# Designing a nanobody against a Rhododendron Myb/SANT-like domain-containing protein

Target sequence: MASKIWSEAEESQLLSALTSTIQSPMWNAEQGTFNPSYVNYLQGLMAVEFPDAPIEDFHIKTKITSWKQTCKIIMNLIHAPGFDWDPTRHEVVAKDDVWVAYLQDHPQAKMAKGVQFPQFNDWCLCFVRPNP

Starting nanobody, numbered sequentially along the chain: QVKLQESGGGLVQPGESLTLSCAVSVRNFSGYTLGWYRQAPGKQREMVASILTRNLTIYLDSVKGRFTVSRDNTKNTVKLQMNSLKPEDTAIYYCNAIEVRDDDFLYYWGQGTQVTVSS

In silico complex, binder last:
Amino acid sequence: MASKIWSEAEESQLLSALTSTIQSPMWNAEQGTFNPSYVNYLQGLMAVEFPDAPIEDFHIKTKITSWKQTCKIIMNLIHAPGFDWDPTRHEVVAKDDVWVAYLQDHPQAKMAKGVQFPQFNDWCLCFVRPNP
Amino acid sequence: QVKLQESGGGLVQPGESLTLSCAVSVRNFSGYTLGWYRQAPGKQREMVASILTRNLTIYLDSVKGRFTVSRDNTKNTVKLQMNSLKPEDTAIYYCNAIEVRDDDFLYYWGQGTQVTVSS
Repeated sequence: MASKIWSEAEESQLLSALTSTIQSPMWNAEQGTFNPSYVNYLQGLMAVEFPDAPIEDFHIKTKITSWKQTCKIIMNLIHAPGFDWDPTRHEVVAKDDVWVAYLQDHPQAKMAKGVQFPQFNDWCLCFVRPNP
Repeated sequence: QVKLQESGGGLVQPGESLTLSCAVSVRNFSGYTLGWYRQAPGKQREMVASILTRNLTIYLDSVKGRFTVSRDNTKNTVKLQMNSLKPEDTAIYYCNAIEVRDDDFLYYWGQGTQVTVSS
């Protein structure tokens, strides 16, 4: 089964739409969560921008879940001893021996080594929001 | 248990400055995202500034260039320097700590400190 291949334009538009959704009725400030139908709302916005490339609800849900998981991995890395964040390169940085030690206990974090994440600040805005 | 205590609020004139401070009682302070949120009367609480590491800060657009968040990982404190204050900045300001969990995020709040900017 082929998964959706997201273009840069599609990812950029989805993230922009998600960020704006926090300022909309889809955001439940009391619970600190999105309205359960927020994926359908985002699908509607994406269909306007990409009418010839059908993006379905499950594509959007899967992409957002992947972004949230990556956001958590990066947050755990930058909070760990010996790791830092390069704000110009949007990259997690550490000496090789620090990476080797961390990855023994957190092998999923290898996806972030040597990778730039220009969207990370926007992910933080969307996913790292306190429940009042 | 995470405990947060704000200080430094008060009444000031437009254009003046205030420094808010927050003492955070935790074992692993560097493992938390810290921040400041505010709530004006009749409005929802909004993020003002967040600091994930000393090199990674995020600001509300309307305070960018005027407010600076910082953290001291040896004293377990987070501060908000507020310059060029405007009446629109009047709100209760809350210190916040965020812990990353496998299944989601946990949020910890202080009791808040009032900032009032009058003309």

Every structure and outcome here comes from a prediction model, with nothing measured in an assay.

## The loops around the target's H79

Problem: What do the binder mutations T33->S and D102->E do to the starting design?

Solution: The model finds this mutant more likely to bind, and it becomes the working design. The contacts do not explain why: binder V100 gains packing against target H79, but hydrogen bonds from position 33 to H79 and from the backbone at 102 to target K72 disappear.

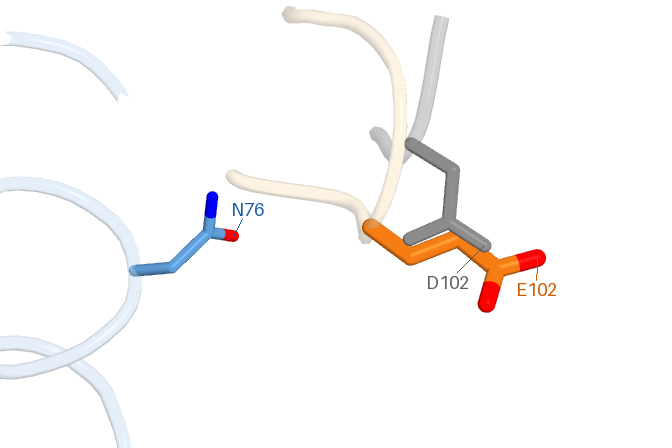
D102->E near target N76, with the old binder overlaid on the new pose, the old side chain gray, the new orange and the target blue. Dashes in these pictures mark polar contacts in a single prediction; the discussion ignores those that don't recur across predictions.

## CDR2 and the hydrophobic patch

Problem: How do Y32->P, L52->F, T53->F and V100->I fare together?

Solution: Binding is far less likely, by the model. L52 lies against the target's M75, I78, F120 and C124, and its backbone hydrogen-bonds to H79. F52 keeps only C124 of these and reaches V128, while F53 takes over M75 and F120. Two adjacent rings may be too bulky here.

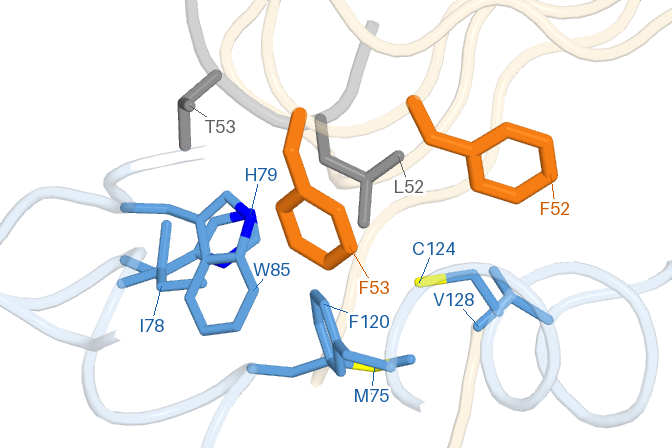
L52->F and T53->F among target M75, I78, H79, F120 and C124.

Problem: What about the smaller side chains of L52->A and I58->S?

Solution: This mutant is predicted to be far less likely to bind, and has no reliable placement on the target. Shrinking L52 and I58, which rests on target N121, C124 and L125, probably removes too much hydrophobic contact.

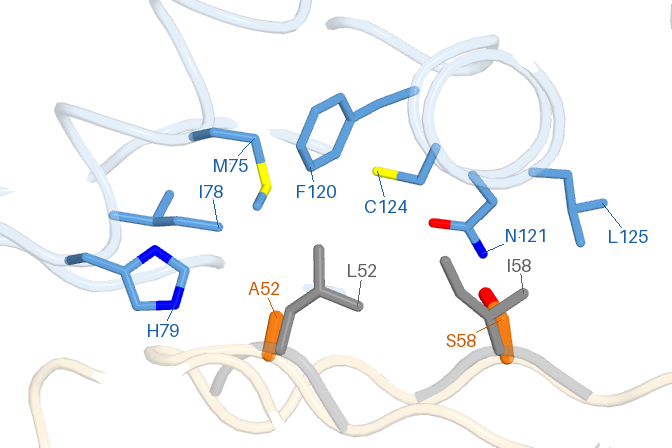
L52->A and I58->S, overlaid on the earlier pose, near target M75, F120, C124 and L125.

Problem: What follows from L52->F, T53->S, L56->I and V100->Q?

Solution: The model rates binding far less likely and cannot settle on a pose. All four original residues pack against the target, including L56 on its W85 and F120, so no single mutation can be blamed.

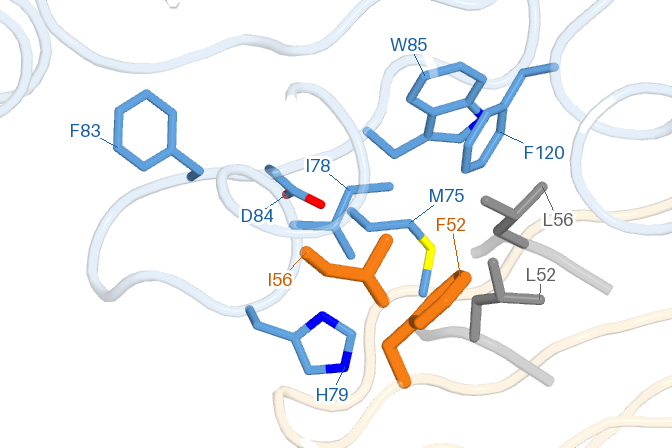
L52->F and L56->I near target M75, I78, W85 and F120.

Problem: How does leucine do at two sites, with I58->L and V100->L?

Solution: The mutant is less likely to bind, by the model. L58 keeps the same partners, while L100 loses target N76. Both remain hydrophobic, which suggests that shape matters too.

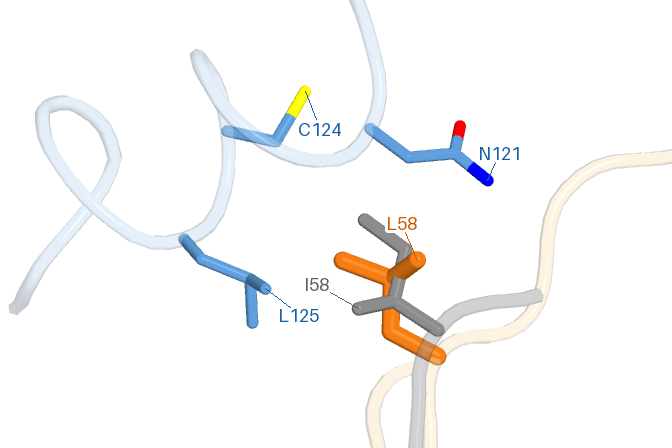
I58->L beside target N121, C124 and L125.

Problem: What happens with L56->F and Y107->F?

Solution: Predicted binding becomes more likely, and both join the working design. F56 retains target W85 and F120 and adds N121, plausibly because a ring suits aromatic neighbors. In CDR3, F107 gives up a hydrogen bond to the target's R129 backbone but packs along V128, R129 and P130. Binder G31 and S33 also hydrogen-bond to H79 again. Either mutation could be responsible.

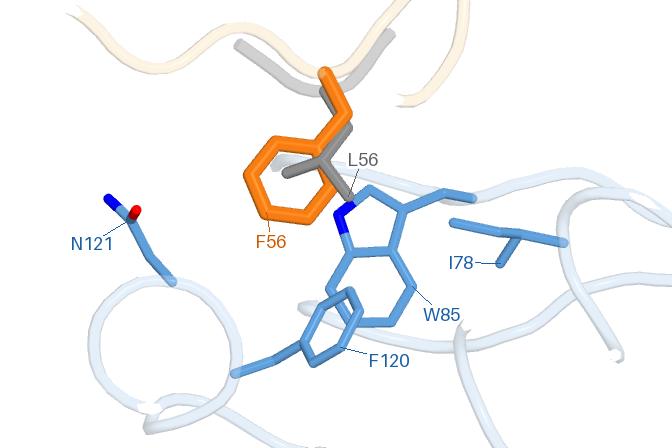
L56->F near target W85, F120 and N121.

Problem: Where do S33->M and I58->N lead?

Solution: The model judges the pair far less likely to bind. M33 exchanges the hydrogen bond to target H79 for packing on M75. N58 hydrogen-bonds to target N121 but loses C124, and a polar amide may suit this largely nonpolar spot poorly.

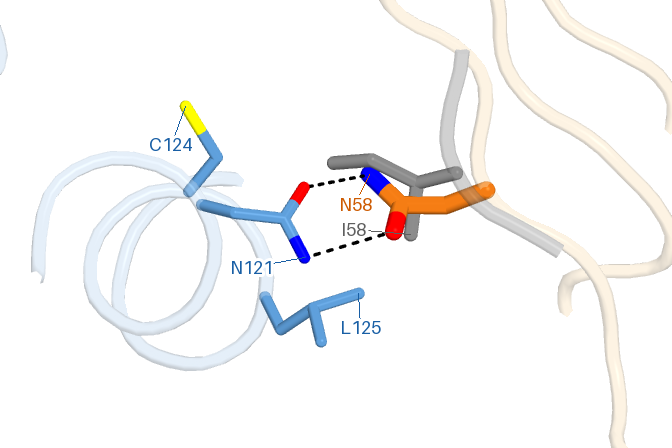
I58->N beside target N121, C124 and L125.

## CDR1 and the surrounding contacts

Problem: What is the effect of N28->F and G31->A in CDR1?

Solution: They make binding less likely, by the model. Position 28 has no lasting contact either way, while A31 loses glycine's backbone hydrogen bond to target H79. The loop may have changed shape.

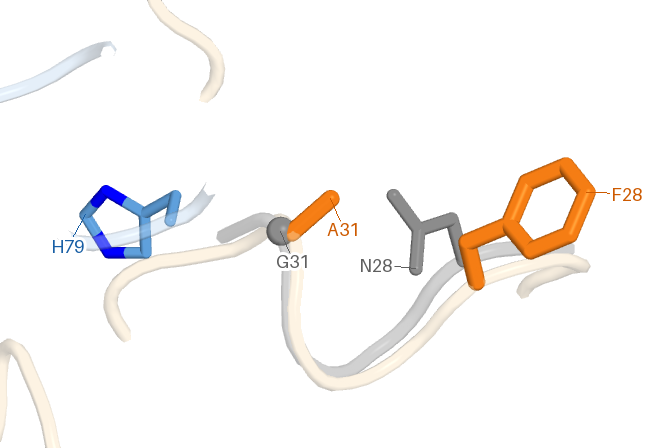
G31->A and N28->F, shown with target H79.

Problem: How does the binder respond to N55->H, I98->W, D103->W and F107->V?

Solution: It is far less likely to bind in the prediction, and its pose moves. H55 hydrogen-bonds to target D84 and W98 reaches M75, but V107 keeps only P130, and binder L52 loses target I78 and F120. The added bulk may displace central packing.

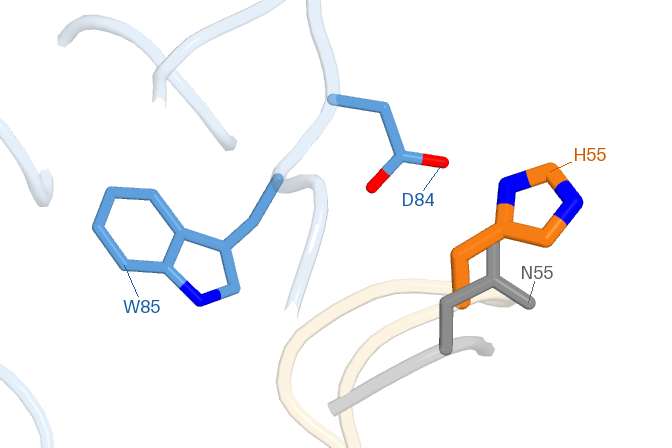
N55->H near target D84 and W85.

Problem: What comes of S30->Q, R101->S, F105->Y and F107->D?

Solution: The mutant is about as likely to bind, by the model, so the working design stands. Q30 and the S101 backbone gain hydrogen bonds to target A80 and K72, respectively. Y105 loses target F127, and D107 holds only P130. Gains and losses may cancel.

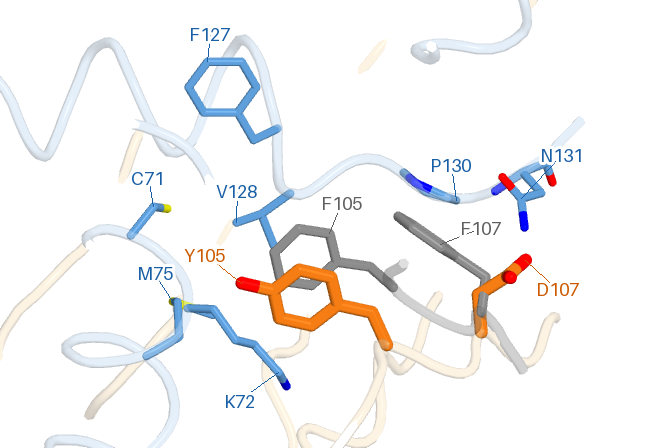
F105->Y and F107->D near target K72, M75, V128 and P130.

Problem: And Y32->Q, V100->D, R101->W and D104->L?

Solution: Binding is predicted to be far less likely, with no dependable pose. V100 sits against target K72, M75 and N76, where burying a charge could be costly. D104's hydrogen bond to target N131 is another possible casualty.

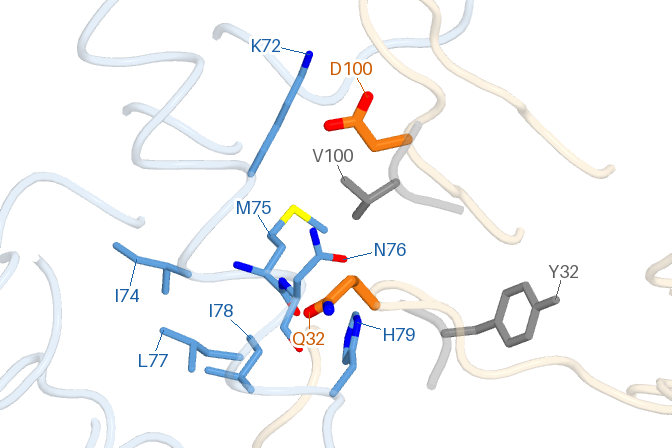
V100->D and Y32->Q, overlaid on the earlier pose, near target K72, M75, N76 and H79.

## The target's W85 and F120

Problem: What do G31->S and F56->Y change?

Solution: The modelled likelihood of binding holds level, and neither is kept. S31 preserves the backbone bond to target H79, so glycine is not essential. Y56 stays against target W85 and F120 and hydrogen-bonds to N121.

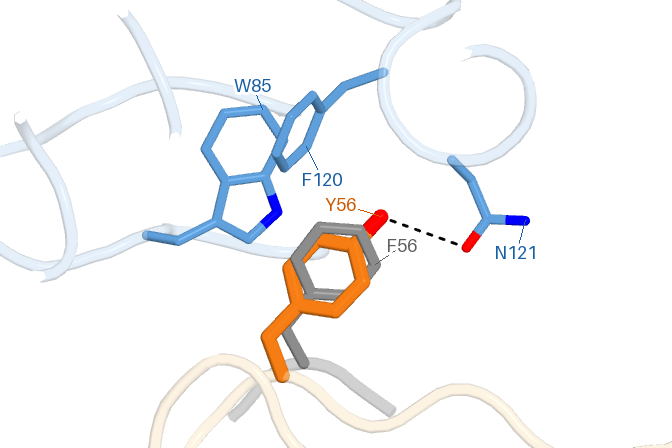
F56->Y beside target W85, F120 and N121.

Problem: How about N55->K and F56->S?

Solution: This mutant is far less likely to bind, by the model, which finds no convincing pose. N55 only grazes the target, so losing the ring against its W85 and F120 is the likelier cause.

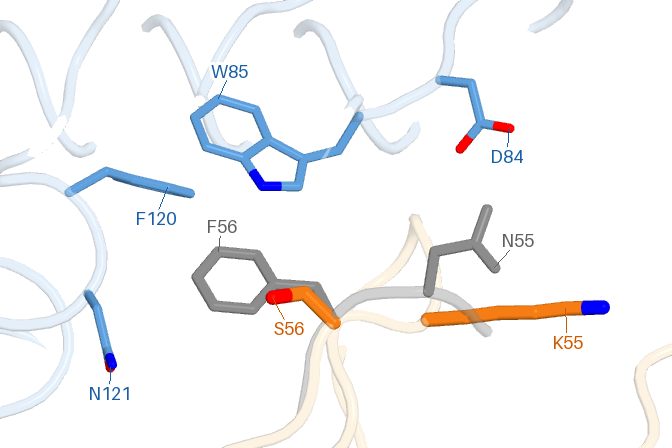
F56->S and N55->K, overlaid on the earlier pose, near target D84, W85 and F120.

## CDR3 along the target's K72 to N76

Problem: What does F105->Y do alone?

Solution: It makes predicted binding more likely and enters the working design. The ring keeps target K72, M75 and V128 but loses F127. The backbones of binder R101 and E102 gain hydrogen bonds to target K72 and N76, respectively, so the benefit may lie in how the loop settles.

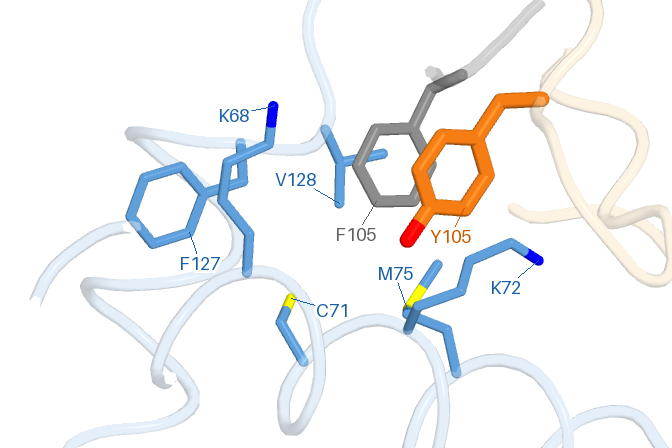
F105->Y among target K72, M75, F127 and V128.

Problem: What is the result of the charge-preserving R54->K and D104->E?

Solution: By the model, binding is about equally likely, and the pair is set aside. K54 just brushes target D84, and E104 loses a backbone hydrogen bond to target K72, apparently at little cost.

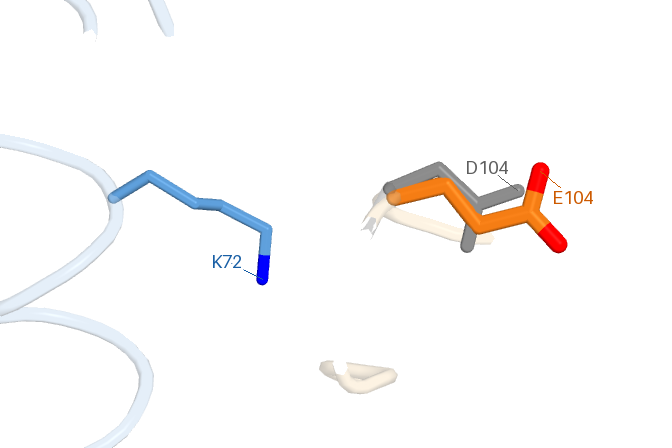
D104->E near target K72.

Problem: What if R54->K and D104->E come with I98->L and Y105->W?

Solution: The model finds binding more likely, and all four enter the working design. W105 keeps target K72, M75 and V128 and adds a hydrogen bond to N76, a plausible use of its ring NH. L98 makes only light contact. The first two mutations were neutral as a pair, which points to W105 or L98 without separating them.

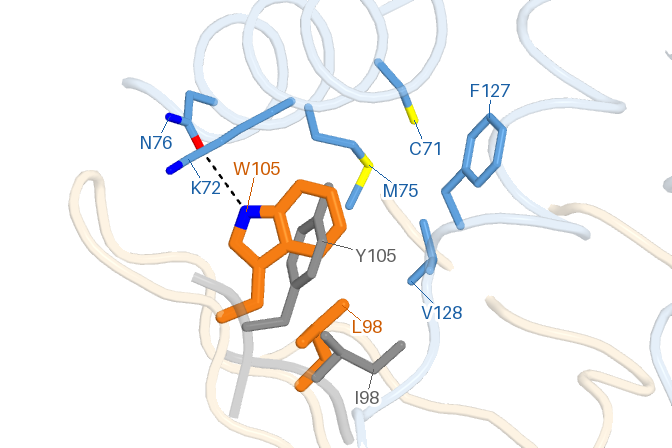
Y105->W and I98->L near target K72, M75, N76 and V128.

Problem: How do V100->N and E102->S compare?

Solution: The mutant is less likely to bind, by the model, and is not kept. N100 hydrogen-bonds to target K72 and N76 but loses M75. S102 gives up glutamate's hydrogen bond and packing with target H106, and the binder's framework loses contacts with target Q23. The new bonds seem not to repay these losses.

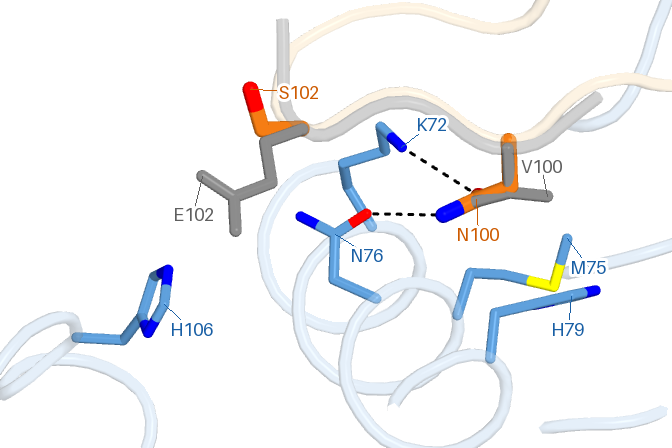
V100->N and E102->S near target K72, M75, N76 and H106.

## What this target wants

The best design carries T33->S, R54->K, L56->F, I98->L, D102->E, D104->E, F105->W and Y107->F. By the model, it is far more likely to bind than the start, and its interface is confidently predicted.

Final sequence: QVKLQESGGGLVQPGESLTLSCAVSVRNFSGYSLGWYRQAPGKQREMVASILTKNFTIYLDSVKGRFTVSRDNTKNTVKLQMNSLKPEDTAIYYCNALEVREDEWLFYWGQGTQVTVSS

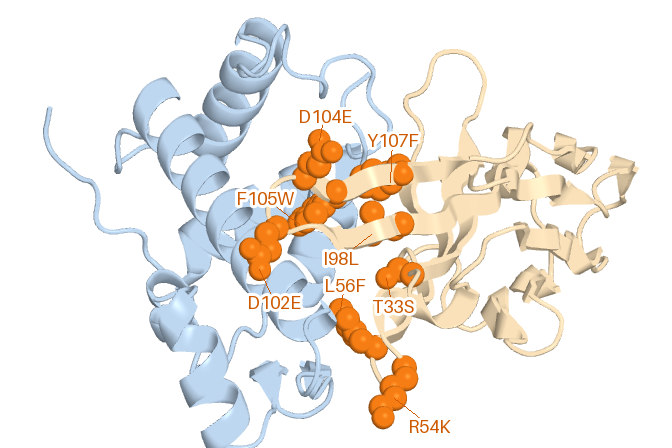
The final complex, with the target pale blue, the binder pale orange and the changed side chains as orange spheres.

The predictions favor a hydrophobic center on the binder: L52 against target M75 and C124, I58 against C124 and L125, and V100 against M75, N76 and H79. Every mutant altering one of these is less likely to bind, by the model, though each carries several mutations.

Around that center they favor rings: phenylalanine or tyrosine at binder position 56 for target W85 and F120, and tryptophan or tyrosine at 105 for K72, M75 and V128. Binder F107 covers target V128 to P130, though its ring appears less essential. Hydrogen bonds complete the modelled interface, from binder S33 to target H79, T53 and N55 to D84, and E102 to H106.

The predictions argue against shrinking the central side chains, crowding positions 52 and 53 with rings, or trading hydrophobic packing at 58 and 100 for polar contacts.